Scientist: The surface this binder covers combines strand residues, helical residues and aromatic loops on an ApeI dehydratase-like domain-containing protein from Streptomyces.

The target sequence is: MSVAFATPLNRTVQTLERRPDGATTRLTVGADEQVFRGHYPDFPIFPGVCLVETVHHAALANPPAEEGQPVLTAVESVRFLSPVFPDDEVTVELEWKLKAGAWKAHAALSTPRGRTAQIRLGYELREAT

The starting design, a 66-residue minibinder, is: MEKEIRKLQKEIEELAKKYPALQETYEEIKKEYEKMKKEGKSEMERFIFPLDYKELLQYQARVITQ

This is the structural model for those sequences.
Amino acid sequence: MSVAFATPLNRTVQTLERRPDGATTRLTVGADEQVFRGHYPDFPIFPGVCLVETVHHAALANPPAEEGQPVLTAVESVRFLSPVFPDDEVTVELEWKLKAGAWKAHAALSTPRGRTAQIRLGYELREAT
Amino acid sequence: MEKEIRKLQKEIEELAKKYPALQETYEEIKKEYEKMKKEGKSEMERFIFPLDYKELLQYQARVITQ
């Protein structure tokens, strides 16, 4: 089972395309997201940690191997490039890399307005208990 | 607004002190903030990104301690 590390997303991440080494996913950020309530009526900005959660959900939906369950073990790199607003469509281009026995999820995030973040997460594949 | 930014920077510093594994991320956050100031990023971006990075450190701390 996945573990949420930030405020849960209201919407489901949709896989648009699955590839052997990655995936393209999409999330439409609804204006009804709980996270907009806390950071001022005049600045509804989708928090950066919700972008990290979006990548995490994309990774869980599109694991790098058919056996084992990805467990998030590291936040390796996060770079926030531009804000995401209500009703934006966030596209994640996910690429899996295997390095030293550990799986790395490299993600480039964008909206129609441009790039929003670059995120790299580290995973271990573990047997279901 | 500068008062709020300094408060956030202090909170970020305290988190990084508590978890040594967060130090590398903390140093990158400091570099990115200085870069934004040098590049003349908007007032909104200069407030939003410190908030995002505080929450990022909290997120990373949860991952580390699971």

How do they meet?

Colleague: Mostly through the binder's third helix, which runs from target F43 and I45, past F80 and V78, to F5 and L72. All structures and outcomes here are computed predictions, untested by experiment.

Scientist: Should the binder mutant I29V/Q58E bind worse than the starting design?

Colleague: No, it is predicted to bind about the same. Position 29 in helix 2 and position 58 in helix 3 make no lasting contact with the target before or after. The starting design stays.

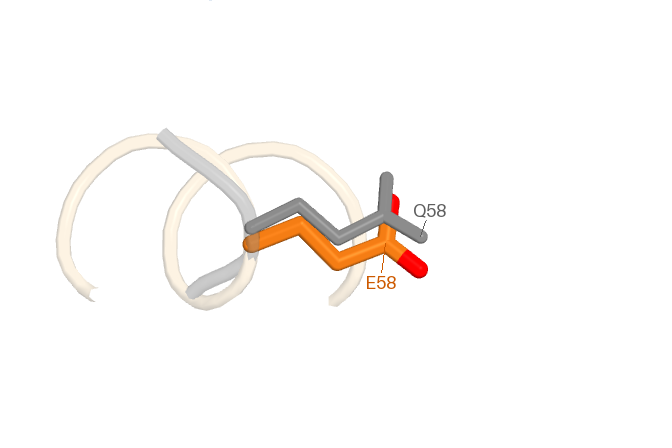
Q58E is shown with the old side chain gray and the new one orange; target residues, blue in these close-ups, are too distant to appear here. Dashes in these pictures mark polar contacts in a single prediction; the text goes by what most predictions agree on, which may be fewer bonds.

Scientist: Would E55H/Q60D be worth keeping?

Colleague: No, predicted binding declines sharply. In helix 3, E55 grazes target H39, P47 and V49, while Q60 rests against target V75. The mutant has no reliable placement. Aspartate may be too short and charged to suit that valine, but either change could be responsible.

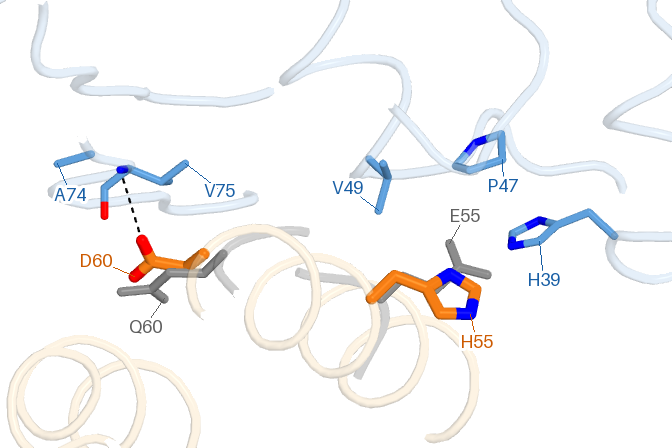
E55H/Q60D is shown with target H39, P47, V49, A74 and V75.

Scientist: Does I12E/Q58E tend to improve or spoil binding?

Colleague: It is predicted to spoil it badly. Neither I12, in helix 1, nor Q58 holds the target, and the mutant's position is uncertain, so contacts offer no explanation. Since Q58E is tolerated alongside I29V, I suspect a negative charge at 12 unsettles the binder's fold.

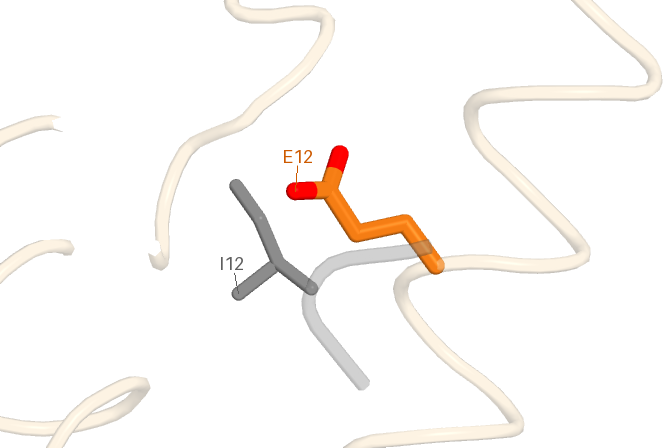
I12E is overlaid on the earlier design's pose, with no target residue close enough to draw.

Scientist: After I29V/P50Q, how well does it bind?

Colleague: Much better, by prediction, making this the best design so far. Neither position engages the target before or after. Elsewhere, binder E32 loses its salt bridge to target R79 and binder L56 its contact with target F80, which hardly explains a gain. Proline lacks the backbone hydrogen a helix uses for bonding, so glutamine may let helix 3 form more regularly, though P50Q is not seen alone. Both changes carry forward.

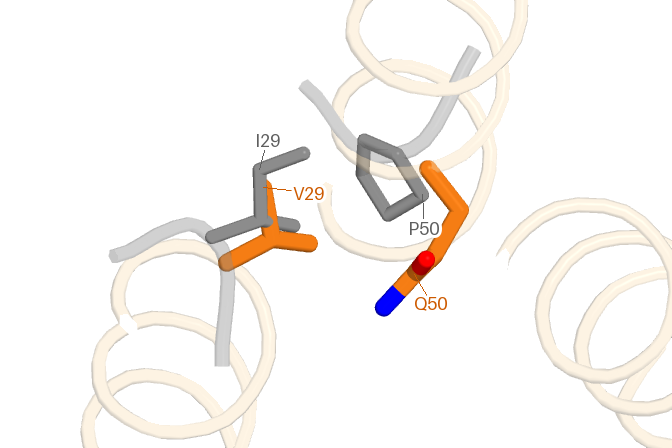
I29V/P50Q is shown with no target residue in range.

Scientist: What about adding M44K/D52Q? Worth it?

Colleague: Probably not; binding is predicted to fall. Early in helix 3, K44 meets target F43 as methionine does. Q52 keeps aspartate's contact with target F80 and its hydrogen bond to the G48 backbone, and also bonds to Y40 and touches P47. However, binder E55 comes off target V49, and binder Q66 off target F5. Those losses may outweigh the local gains.

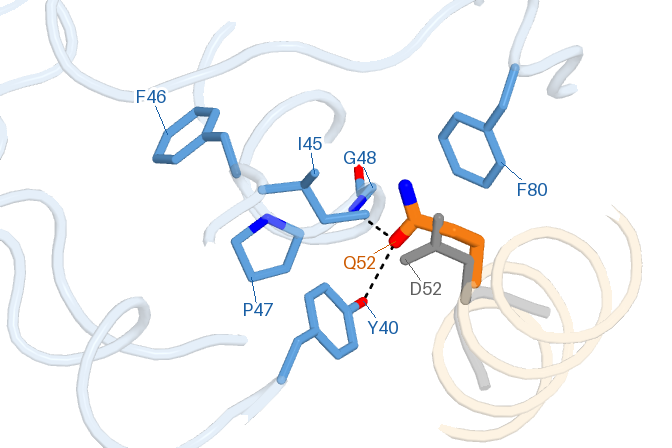
D52Q is shown with target Y40, P47, G48, F80 and their neighbours.

Scientist: Suppose L56Y/Q60V is introduced. Is binding predicted to drop?

Colleague: Yes, steeply. In helix 3 of the best design so far, L56 lies against target V78, and Q60 both touches target V75 and hydrogen-bonds to its backbone. The mutant cannot be placed with confidence. Tyrosine may crowd the strand, and valine's side chain cannot make glutamine's bond.

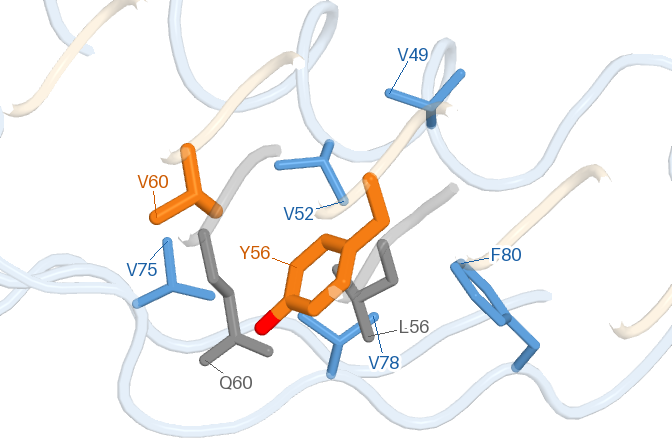
L56Y/Q60V is shown with target V49, V52, V75, V78 and F80.

Scientist: Should M44W/Y59W bind worse than the best design so far?

Colleague: Yes, far worse in the prediction. Y59, late in helix 3, nestles among target F5, A6, V49, V52, L72 and V75 and hydrogen-bonds to E53. Tryptophan retains only F5, L72 and V75, and the binder shifts, losing the bond from its Q60 to target V75. W44 keeps target F43 and adds P41. The larger ring at 59 may fit poorly, although W44 could contribute.

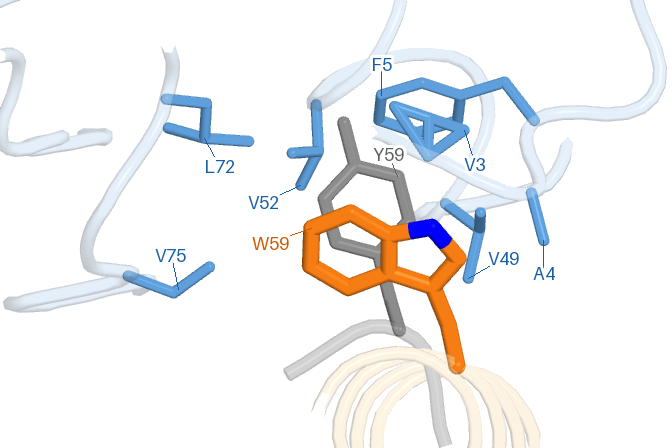
Y59W is shown with target residues including F5, V49, V52, L72 and V75.

Scientist: If F47I/I48E were adopted, would it be worth keeping?

Colleague: No, modelled binding declines. Both sit early in helix 3. F47 leans on target Y40, a contact isoleucine loses. I48 covers target F43 and I45, whereas glutamate keeps I45 and forms a salt bridge with R37. The new charge pair apparently fails to repay the lost packing against aromatic rings.

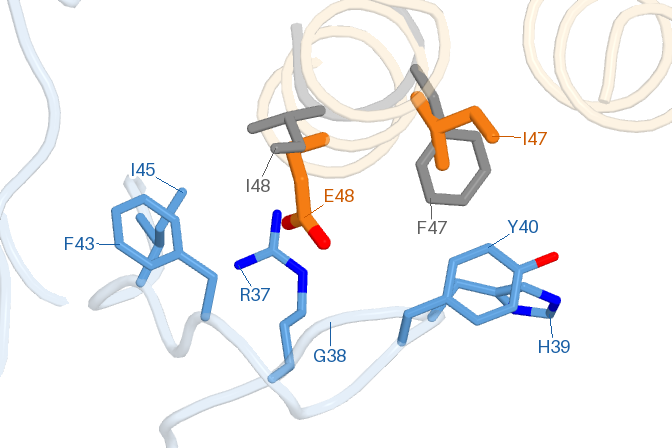
F47I/I48E is shown with target residues including R37, Y40, F43 and I45.

Scientist: Does R62E/V63A help binding or harm it?

Colleague: It is expected to harm it greatly. At the end of helix 3, R62 lies along target F5 and bonds to its backbone, while V63 touches target F5, L72 and T73. No dependable arrangement emerges for the mutant. Glutamate cannot donate arginine's hydrogen bond and alanine fills less space, so this end may lose its grip.

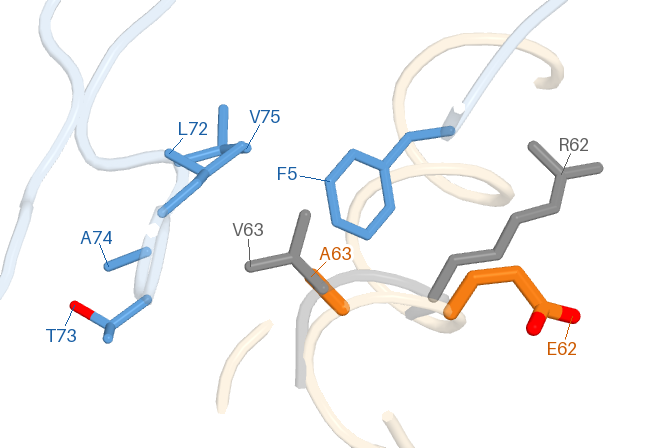
R62E/V63A is overlaid on the earlier design's pose beside target F5, L72, T73, A74 and V75.

Scientist: How well does it bind after M44E/Y53N?

Colleague: About as well as before, the prediction says, so the best design so far stays. E44 only brushes target F43, where methionine packs. Y53, midway along helix 3, rests on target F80 and bonds to the V78 backbone, while asparagine merely skims F80. Those original contacts seem dispensable, at least in this pairing.

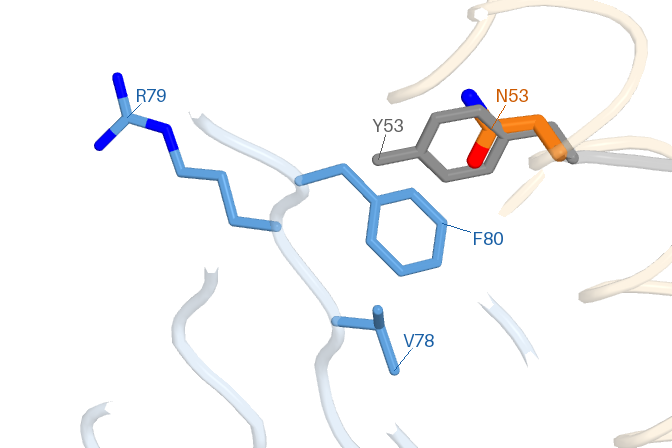
Y53N is shown with target V78, R79 and F80.

Scientist: Is D52S/L56K worth a try?

Colleague: Probably not; a large fall in binding is predicted. D52 normally bonds to the target's G48 backbone and touches F80, with L56 against target V78. The mutant's placement is unreliable. Serine may not reach as far, and lysine would bring a charge onto a greasy patch.

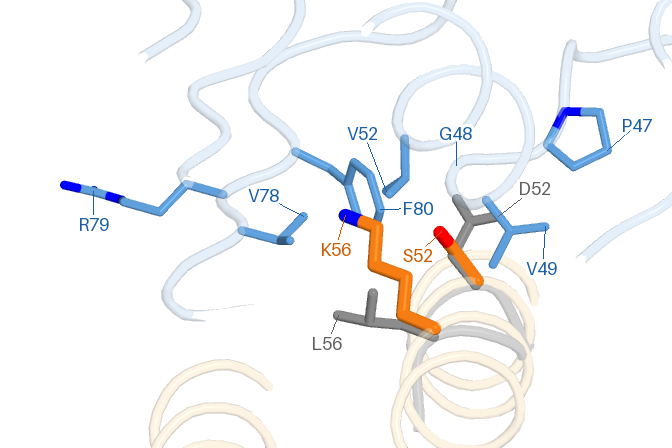
D52S/L56K is overlaid on the earlier design's pose near target G48, V49, V78 and F80.

Scientist: Assume Y53F/Q60M goes in. Does predicted binding drop?

Colleague: Yes, by a lot. F53 loses tyrosine's hold on target V78 and F80. M60 still touches target V75 but lacks the backbone bond. The binder shifts, bringing its helix 2 residues T25 and V29 to target V78 and F80. Since Y53N is tolerated alongside M44E, losing Q60's bond is a plausible cause, though unproven.

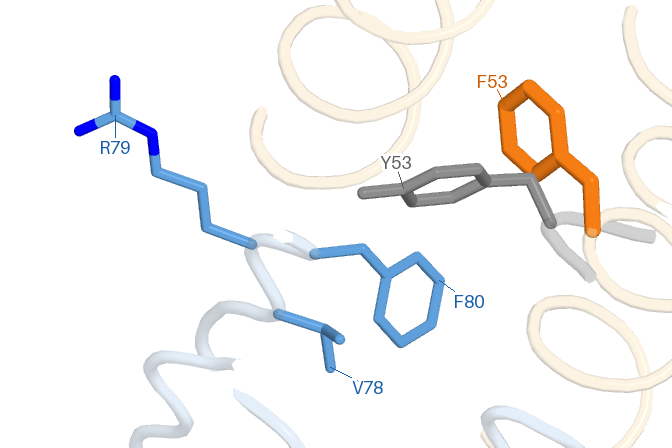
Y53F is shown with target V78, R79 and F80.

Scientist: Should we expect weaker binding from M44F/L56M?

Colleague: Yes, it is computed to be much weaker. F44 adds target I45 to F43, and M56 adds target F80 to V78. Yet binder I48 loses target F43, Y59 loses target A6, and R62 loses its bond to target F5. Extra packing locally may disturb how the rest of the helix sits.

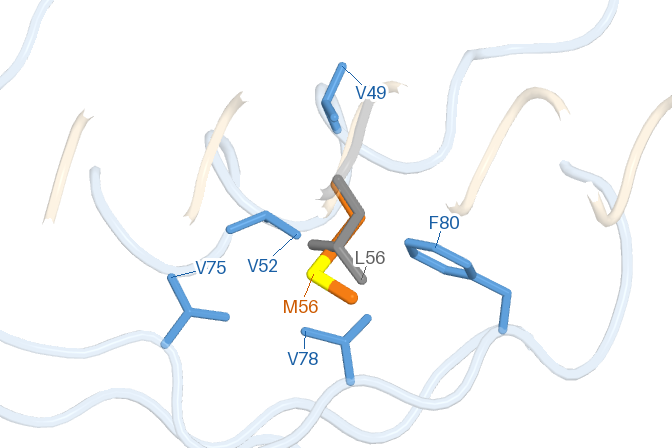
L56M is shown with target V49, V52, V75, V78 and F80.

Scientist: Would Y53L/E55F earn its place?

Colleague: No, predicted binding declines heavily. Beforehand, Y53 engages target V78 and F80, and E55 rests on target V49. The mutant's contacts cannot be trusted. Both mutants that put a ring at 55 fare badly, hinting that glutamate suits this spot, but each carries a second change.

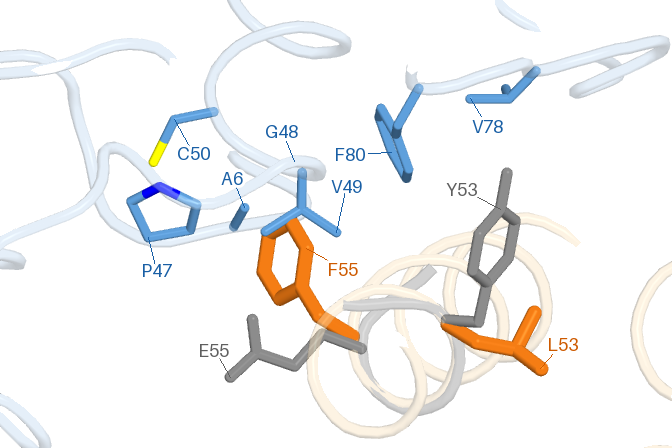
Y53L/E55F is overlaid on the earlier design's pose near target P47, V49, V78 and F80.

Scientist: Does I12Q/A21E tend to improve or spoil binding?

Colleague: It is predicted to improve it, and both changes join the best design so far. Position 12 in helix 1 and position 21 in helix 2 have no persistent target contact either way, and binder I48 loses target F43, so the interface does not explain the gain. The effect may lie within the binder. Neutral glutamine could be acceptable at 12 where glutamate is not, but the accompanying changes differ.

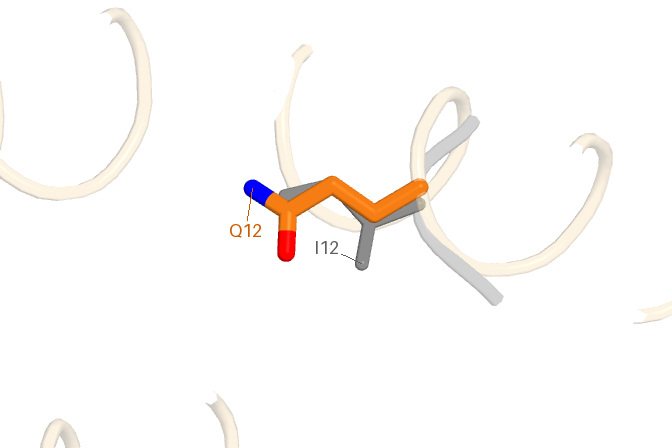
I12Q is shown with no target residue near enough to include.

Scientist: And after Y59F/Q66L, how well does it bind?

Colleague: Far less well, according to the prediction. Without the hydroxyl, F59 loses the bond to target E53, and it trades A6 and V49 for V3 and F5. At the binder's tail, L66 touches target V3 in place of glutamine's bond to the L72 backbone. Binder R62 also moves from target F5 to A4. The lost polar links may help align the helix, though their effects are not separated.

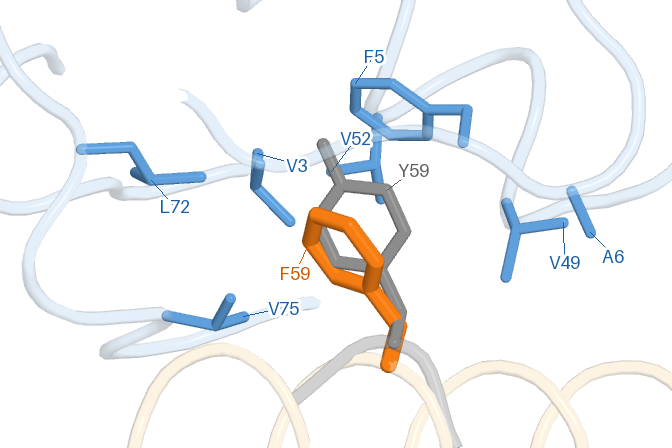
Y59F is shown with target V3, F5, A6, V49, V52, L72 and V75.

Scientist: Which design comes out best overall?

Colleague: The one carrying I12Q/A21E/I29V/P50Q, which has a confidently modelled interface and is predicted to bind far better than the start.

Its sequence is: MEKEIRKLQKEQEELAKKYPELQETYEEVKKEYEKMKKEGKSEMERFIFQLDYKELLQYQARVITQ

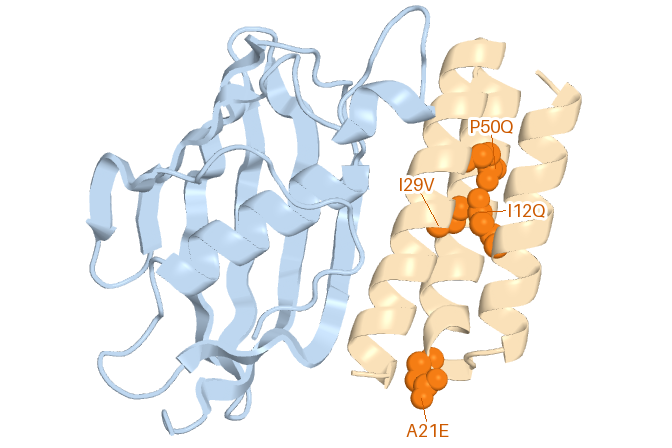
The final complex has the target in pale blue and the binder in pale orange, with side chains that differ from the start as orange spheres.

Scientist: So what does this target want from a binder?

Colleague: The predictions favor a helix combining close-fitting nonpolar side chains with well-placed hydrogen bonds. Tyrosine at binder position 59 fills the patch around target V49, V52, L72 and V75 while bonding to E53. Binder F47, I48 and L51 cover target Y40, leucine at 56 suits target V78, and valine at 63 meets target L72 and T73. The binder's polar D52, Q60, R62 and Q66 bond to the target backbone at G48, V75, F5 and L72 respectively, and its E55 bonds to target H39. Positions 44 and 53 accept glutamate and asparagine together.

Because changes come in pairs, individual preferences remain inferences. Still, the predictions argue against bulkier rings at 55, 56 or 59, charges at 48 or 56, and giving up the hydrogen bonds at 59, 60, 62 or 66. They favor keeping that face intact and refining the helices that support it, including avoiding proline within the binding helix.